Researcher: How does a small helical protein grip a site where exposed hydrophobic side chains lie among acidic ones, spread over strands and loops? The target is a bacterial Activator of Hsp90 ATPase homologue 1/2-like C-terminal domain-containing protein.

Its sequence is: MNDNVPEVSTTMVVSQMLIRKPVAEVFEAIVNPEITTRFWFSRSSGRLEPGKKVRWDWEMFGVEDTLTVNEYEENARLLIEWESDPTLVEWQFESRDADSTLVTVLNWGFLGTCEEVLPHTVASKGGYTIVLAGLKAWLEFGIELNLIRDQFPDGCPD

The starting 66-residue minibinder is: SRREEAIRERAFELVQILQEMGLDDPEFERYLEEFERFLDENYGDRAEIYKEFYRRRFKRYDELRR

The two are predicted to dock like this:
């Protein structure tokens, strides 16, 4: 567990991946929907920018959500708030050398009983890990793996 | 660190108290003020972000339980 995380809630889900690309390229892949749509959502209302609300669409599932960019530190950190299932997500980008970046995604702010929260934490861990895998495949190899769609070939569960 | 861990554990306790009380409890605002003072004391510039987030989160959770 990352002891530096300013988490306030009961449960914090941590997903992490080393991406063998410079930090500026990895950060850009998250904030620029021309890149992010290669491995995650399919449509965006715009770039992630400080203080902006941005809509993402997963057209393959017919769902959408809106997020607010609460903190934006270029090439280093994003703090995102989801609207539909309101949790906080922090993206940390740590340059490990000139050609690699450790990406850490921290998700918290789940409310409810342990029984109510558990499914959401499992979904968070699986979801962000798959997103990071798709990011790695795209940035390092130029391959679209369609991981998000192919995880639910019969449609996204509720 | 041990200090950061203790802060997170206390934050957890206050959040649990607030969510169990619910918005209709006459003591809710008093405990919320205590939680918000705790955030001011321990989270610096992020305190305002967390206050606004948790007010929305408590409201949403209370609505879902109705």
């Amino acid at each position: 567990m990352n002891d530096n995380v300013p988490e306030v809630s009961t449960t914090m889900v941590v997903s992490q991946m080393l991406i063998r690309k410079p930090v500026a390229e990895v950060f850009e892949a998250i904030v620029n929907p021309e890149i992010t749509t290669r491995f995650w959502f399919s449509r965006s209302s715009g770039r992630l920018e400080p203080g902006k609300k941005v809509r993402w669409d997963w057209e393959m599932f017919g769902v959408e959500d809106t997020l607010t960019v609460n903190e934006y530190e270029e090439n280093a950190r994003l703090l995102i708030e989801w609207e539909s299932d309101p949790t906080l997500v922090e993206w940390q980008f740590e340059s490990r050398d000139a050609d690699s970046t450790l990406v850490t995604v921290l998700n918290w702010g789940f409310l409810g009983t342990c029984e109510e929260v558990l499914p959401h934490t499992v979904a968070s861990k699986g979801g962000y890990t798959i997103v990071l895998a798709g990011l790695k495949a795209w940035l390092e190899f130029g391959i679209e793996l369609n991981l998000i769609r192919d995880q639910f070939p019969d449609g996204c569960p509720d | 660190s041990r200090r950061e861990e203790a802060i997170r554990e206390r934050a957890f306790e206050l959040v649990q108290i607030l969510q169990e009380m619910g918005l209709d409890d006459p003591e809710f605002e008093r405990y919320l003020e205590e939680f918000e003072r705790f955030l001011d004391e321990n989270y610096g510039d992020r305190a305002e972000i967390y206050k606004e987030f948790y007010r929305r989160r408590f409201k949403r959770y209370d609505e879902l339980r109705r």

Modeller: Every structure here is predicted, and every effect reflects a computed assessment of the interface rather than a measurement. At the start, the binder's third helix makes most of the contacts. Its Tyr50 and Phe53 lie against target Leu88 and its neighbours, while its Arg46, Arg56 and Arg57 form salt bridges with target acids.

Researcher: What does Q19H do in the binder's first helix?

Modeller: Gln19 rests against target Leu111 and Gly112 and hydrogen-bonds to the Gly112 backbone. With histidine, the modelled interface deteriorates, so the starting design remains the incumbent, the best so far. His19 keeps only Leu111, the pose shifts, and binder Phe58 and Tyr61 lose contacts. The ring probably cannot reproduce glutamine's hydrogen-bond geometry.

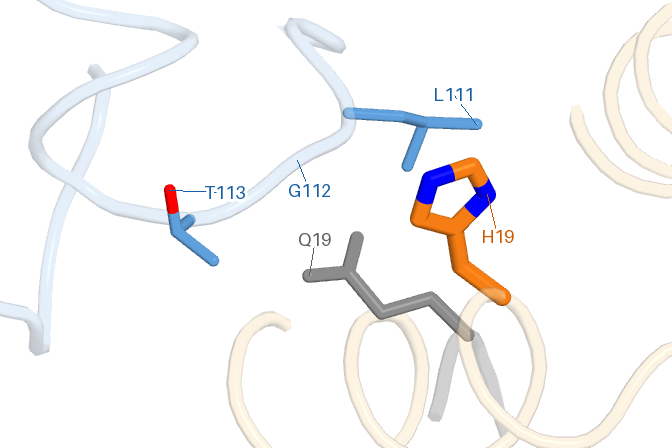
Q19H beside target Leu111, Gly112 and Thr113, with the old side chain gray, the new one orange and target residues blue. Throughout, dashed lines are the polar contacts of just the one model drawn; the text counts only contacts that most of the models share.

Researcher: And F53Y with F58Y, both in the third helix?

Modeller: Phe53 nestles among target Glu81, Pro86, Thr87, Leu88 and Gly109, and Phe58 touches target Leu111. The modelled interface deteriorates sharply, and no reliable pose emerges. An added hydroxyl may be hard to accommodate, but neither substitution can be blamed alone.

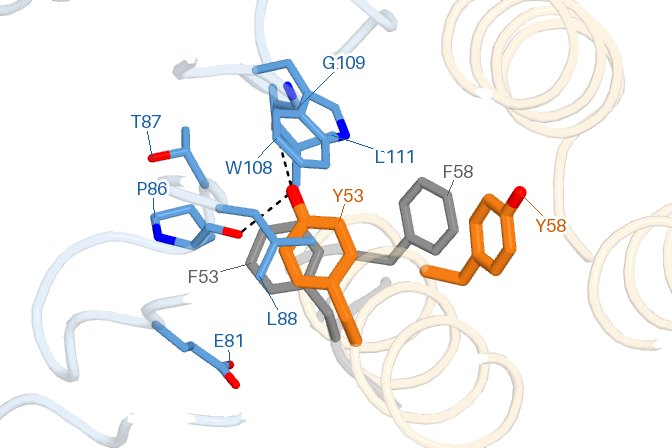
F53Y and F58Y, with target residues including Pro86, Leu88 and Leu111.

Researcher: What about Y61A, further along that helix?

Modeller: Tyr61 covers target Leu111 and Gly112 and hydrogen-bonds to target Glu116. Alanine brings a large deterioration, and the binder cannot be placed with confidence. In this design, the tyrosine seems to secure the helix's end against the target loop.

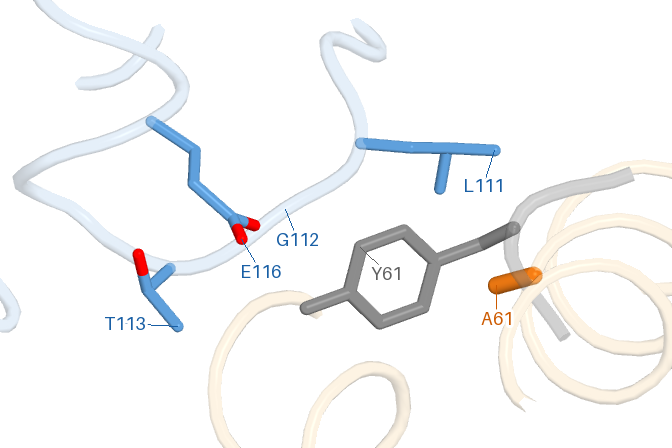
Y61A near target Leu111, Gly112 and Glu116.

Researcher: How does the mutant with D25H and D45K fare?

Modeller: Neither Asp25, in a binder loop, nor Asp45, in the third helix, touches the target steadily. The modelled interface improves, and both substitutions enter the incumbent. The new residues make no steady contact either, though binder Arg46 gains packing against target Leu79. Shedding negative charge may suit this acidic surface, but the two contributions cannot be separated.

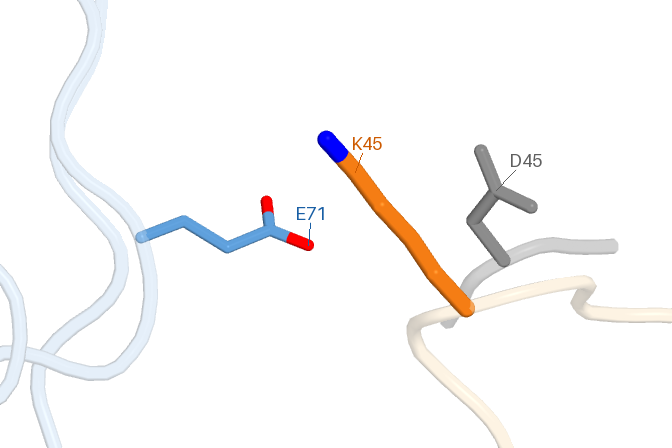
D45K with target Glu71.

Researcher: What happens with F58V?

Modeller: In this incumbent, Phe58 has no persistent target contact. The modelled interface deteriorates greatly, leaving no dependable pose. Contacts do not explain this; the small, branched valine may weaken the helix or the binder's core.

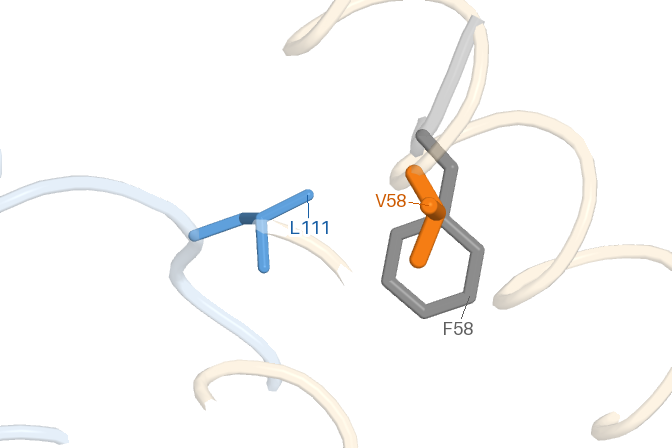
F58V with target Leu111.

Researcher: And Q16P together with Q19N?

Modeller: In the first helix, Gln16 touches target Val8, while Gln19 contacts target Gly112 and bonds to its backbone. The deterioration is severe, and the binder's placement becomes uncertain. Proline's tendency to break helices is a plausible cause, although this pair does not isolate it.

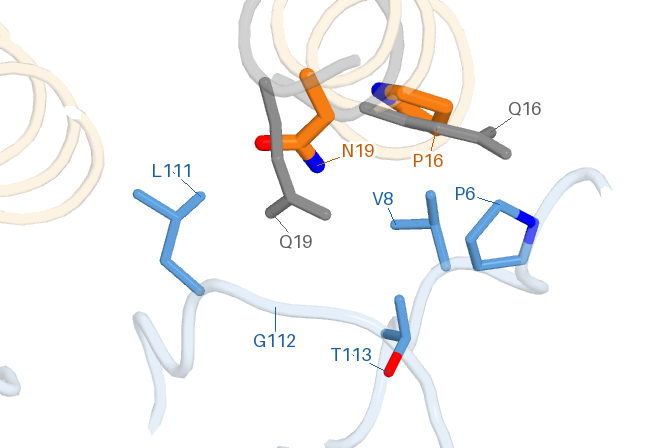
Q16P and Q19N laid onto the earlier pose, near target Pro6, Val8, Leu111 and Gly112.

Researcher: What does I49R do in the third helix?

Modeller: Ile49 sits against the target's strand residues Asn70 and Leu79. The modelled interface deteriorates. The binder adopts a different pose, in which Arg49 touches target Pro86, pairs with Glu81 and bonds to the backbone of Trp82 and Asp85. These polar contacts apparently fail to compensate for the original fit.

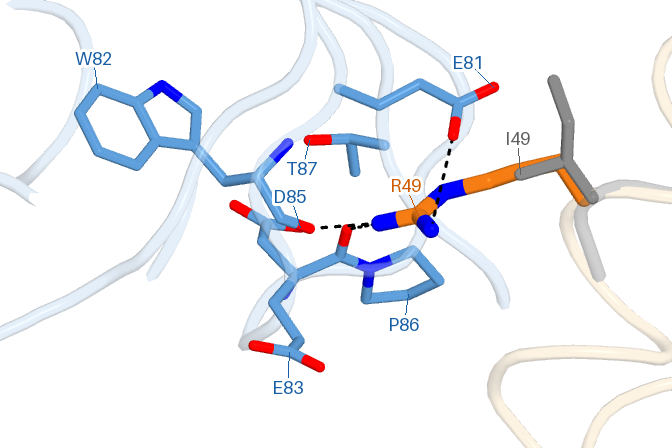
I49R with the old binder laid onto the new pose, near target Glu81, Trp82, Asp85 and Pro86.

Researcher: How about Q16W with E20V in the first helix?

Modeller: Gln16 contacts target Val8, and Glu20 grazes target Pro6 and Val8. This pair makes the modelled interface deteriorate. Trp16 spreads over Pro6 and Val8, while Val20 has no steady partner. The added packing does not explain the decline, and either substitution could be responsible.

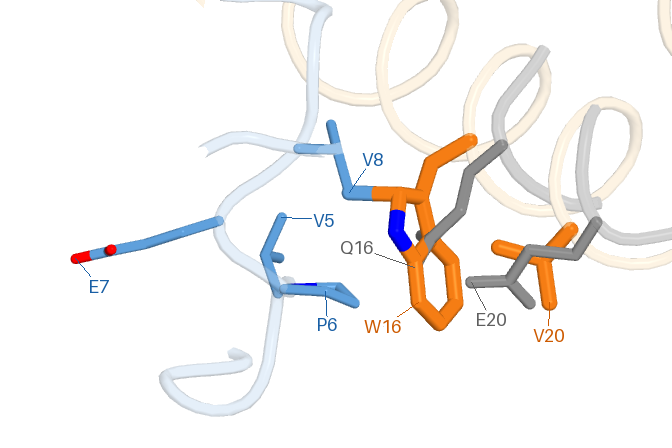
Q16W and E20V beside target Val5, Pro6, Glu7 and Val8.

Researcher: What follows from R60V?

Modeller: Arg60, in the third helix, bonds to the backbone of target Ser84 and leans on Pro86. The modelled interface deteriorates markedly, with no trustworthy pose. Valine lacks arginine's reach and side-chain hydrogen bonding and is less suited to helices, any of which could matter.

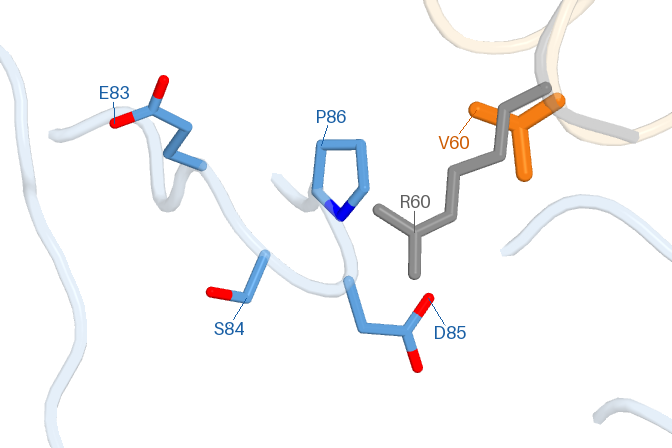
R60V laid onto the earlier pose, near target Ser84, Asp85 and Pro86.

Researcher: And E20D combined with Y54E?

Modeller: Glu20 only brushes target Pro6 and Val8, and third-helix Tyr54 lightly touches target Trp108 and Gly109. A large deterioration follows, and the pose is unresolved. Trading an aromatic ring for a carboxylate near an acidic target may be costly, but E20D could also contribute.

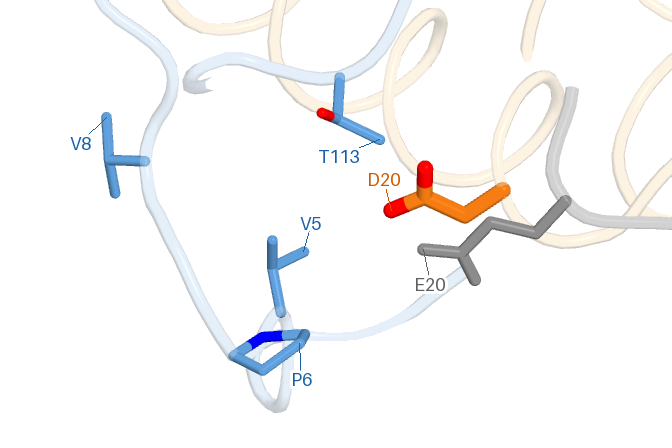
E20D with target Val5, Pro6, Val8 and Thr113.

Researcher: What does Y50I do?

Modeller: Tyr50 lies across Leu88 and Trp108 on the target's strands. With isoleucine, the modelled interface deteriorates steeply. Ile50 retains Trp108 but loses Leu88, suggesting that a broad ring spans the two in a way this branched side chain cannot.

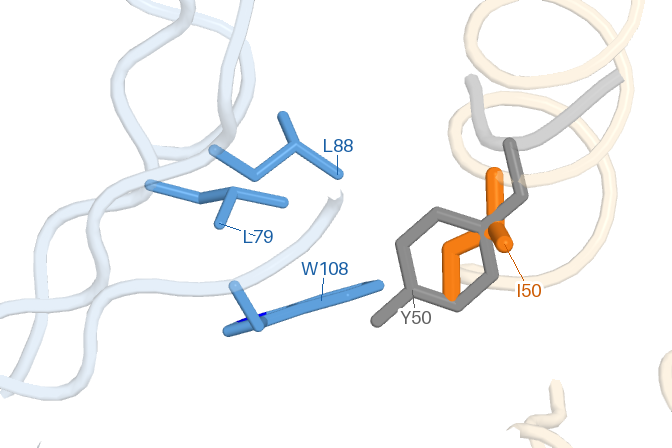
Y50I beside target Leu79, Leu88 and Trp108.

Researcher: What about A11M in the first helix?

Modeller: Ala11 has no stable target contact in the incumbent. The modelled interface improves, and methionine is carried forward. Met11 just reaches target Trp108. It may fill space at the edge of the hydrophobic patch, though so light a contact is an incomplete explanation.

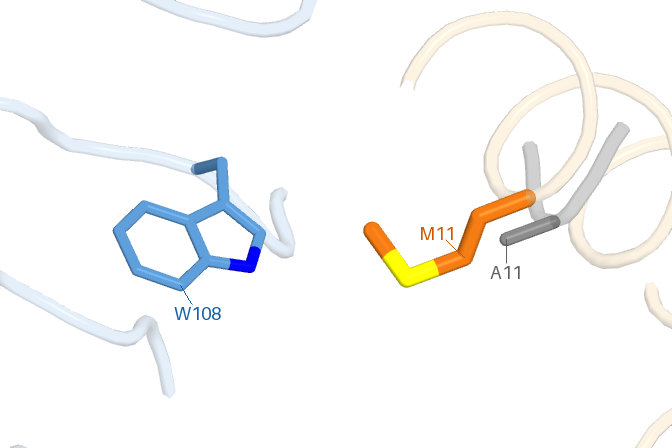
A11M with target Trp108.

Researcher: How does F53I compare with that incumbent?

Modeller: Phe53 still sits among target Glu81, Pro86, Thr87, Leu88 and Gly109. The modelled interface deteriorates heavily. The pose shifts, putting Ile53 against target Asn70, Leu79 and Leu88. Binder Tyr54 gains a hydrogen bond to target Trp108, but binder Gln19 loses its bond, and Arg46 and Ile49 leave target Leu79. The phenyl ring's particular shape probably helps position the whole helix.

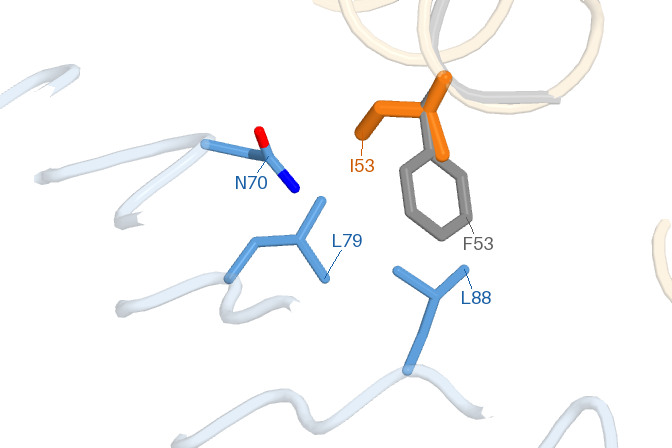
F53I with the old binder laid onto the new pose, near target Asn70, Leu79 and Leu88.

Researcher: And Y50F?

Modeller: This removes the hydroxyl from the ring contacting target Leu88 and Trp108. The modelled interface is essentially unchanged, so the incumbent keeps tyrosine. Phe50 holds both contacts, although binder Arg46 loses target Leu79. Together with Y50I, this suggests that the ring matters much more than its hydroxyl.

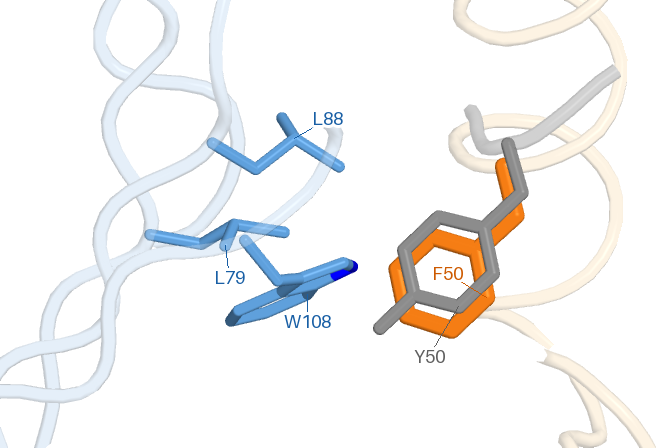
Y50F beside target Leu79, Leu88 and Trp108.

Researcher: What does the same exchange, Y43F, do in the second helix?

Modeller: Tyr43 touches the target's N-terminal loop in the starting design but has no steady contact in the incumbent. Here the modelled interface deteriorates. Phe43 also lacks a partner, and binder Arg60 loses its packing against target Pro86. The effect may be indirect, as no contact of residue 43 accounts for it.

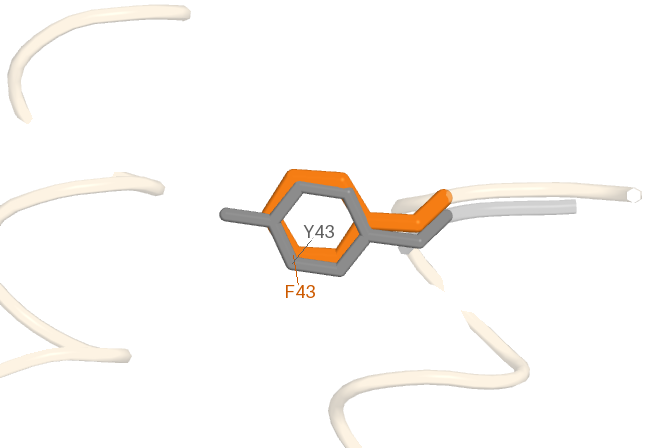
Y43F, with no target residue close enough to be drawn.

Researcher: What does Y61A do in the present incumbent?

Modeller: Tyr61 again contacts target Leu111 and Gly112 and bonds to Glu116. This time the modelled interface improves, and alanine is kept. The pose shifts, with Ala61 skimming target Pro6, Glu7 and Leu111. Binder Gln19 moves its hydrogen bond from the backbone of target Gly112 to that of Val8, binder Tyr54 gains Val8, and binder Arg60 releases target Ser84 and Pro86.

This mutant differs from the earlier Y61A mutant only by D25H, D45K and A11M. Some combination of these presumably supports an alternative pose once the bulky ring is gone.

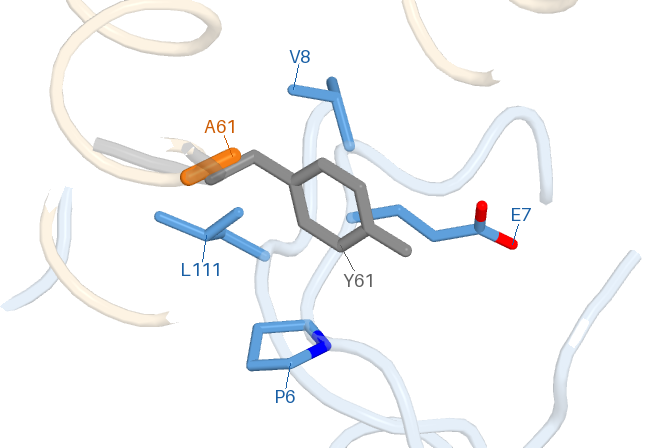
Y61A with the old binder laid onto the new pose, near target Pro6, Glu7, Val8 and Leu111.

Researcher: And Q19N on its own?

Modeller: Gln19 now lies against target Glu7 and Val8, bonding to the Val8 backbone. The modelled interface improves, making this mutant the incumbent. Asn19 preserves those contacts, and binder Arg65 gains target Pro6. The shorter amide may hold the same bond with less flexibility. Its earlier appearance involved both a proline and a different parent pose, so the results need not conflict.

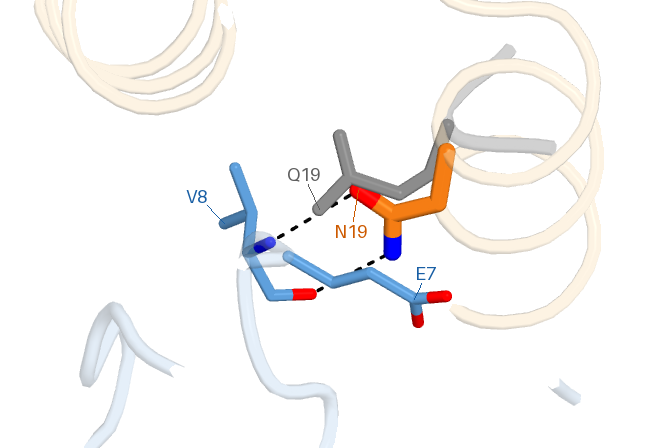
Q19N beside target Glu7 and Val8.

Researcher: What about V15Y, one helical turn away?

Modeller: Val15 fits against target Val8 and Thr10. The modelled interface deteriorates drastically, and no pose can be assigned reliably. Tyrosine is probably too large for the space between the helix and this loop.

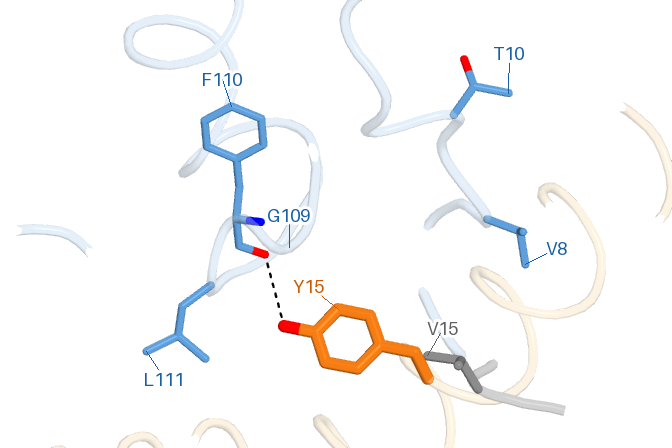
V15Y with target residues including Val8, Thr10 and Leu111.

Researcher: How does F58L fare?

Modeller: Phe58 now touches target Val8. The modelled interface holds about level, and phenylalanine stays. Leu58 keeps that contact while binder Val15 loses it; binder Arg57 gains a salt bridge to target Asp85, and binder Ala61 meets target Glu7. Leucine may preserve the helix and its packing better than valine, though those mutants have different backgrounds.

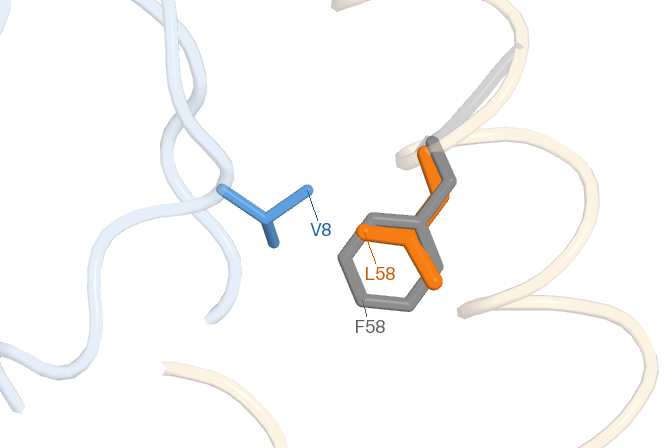
F58L beside target Val8.

Researcher: Which design is best overall?

Modeller: The one carrying A11M, Q19N, D25H, D45K and Y61A. Its modelled interface is confidently predicted and greatly improved over the start.

Its sequence is: SRREEAIRERMFELVQILNEMGLDHPEFERYLEEFERFLDENYGKRAEIYKEFYRRRFKRADELRR

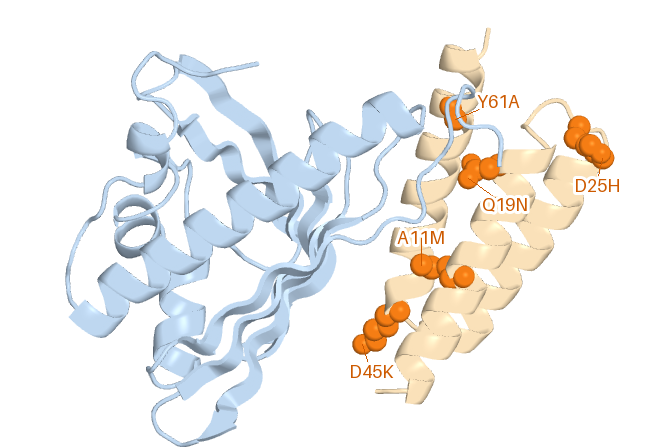
The final complex, with the target pale blue, the binder pale orange and side chains that differ from the start as orange spheres.

Researcher: So what does this target want from a binder?

Modeller: The predictions favor a hydrophobic centre on the third helix: Phe53 against target Pro86 and Leu88, tyrosine or phenylalanine at binder position 50 across target Leu88 and Trp108, and Ile49 against target Leu79. Around it, binder Arg46 pairs with target Glu71 and Glu90, binder Arg56 with target Glu81, and binder Arg57 bonds to the target backbone, though no mutant tests these arginines. Less negative charge on the binder also appears helpful, judging from one paired change.

Along the target's N-terminal loop, they favor a compact Val15, a short amide at binder position 19 bonding to the backbone of target Val8, and phenylalanine or leucine at binder position 58. Methionine is preferred to alanine at 11, while alanine at 61 helps only with the earlier gains in place.

The predictions disfavor isoleucine at 50 or 53, arginine at 49, tyrosine at 15 and, in the backgrounds tried, histidine at 19, phenylalanine at 43 and valine at 58 or 60. Because these preferences can depend on the pose, a rejected substitution may deserve another look once the rest of the binder changes.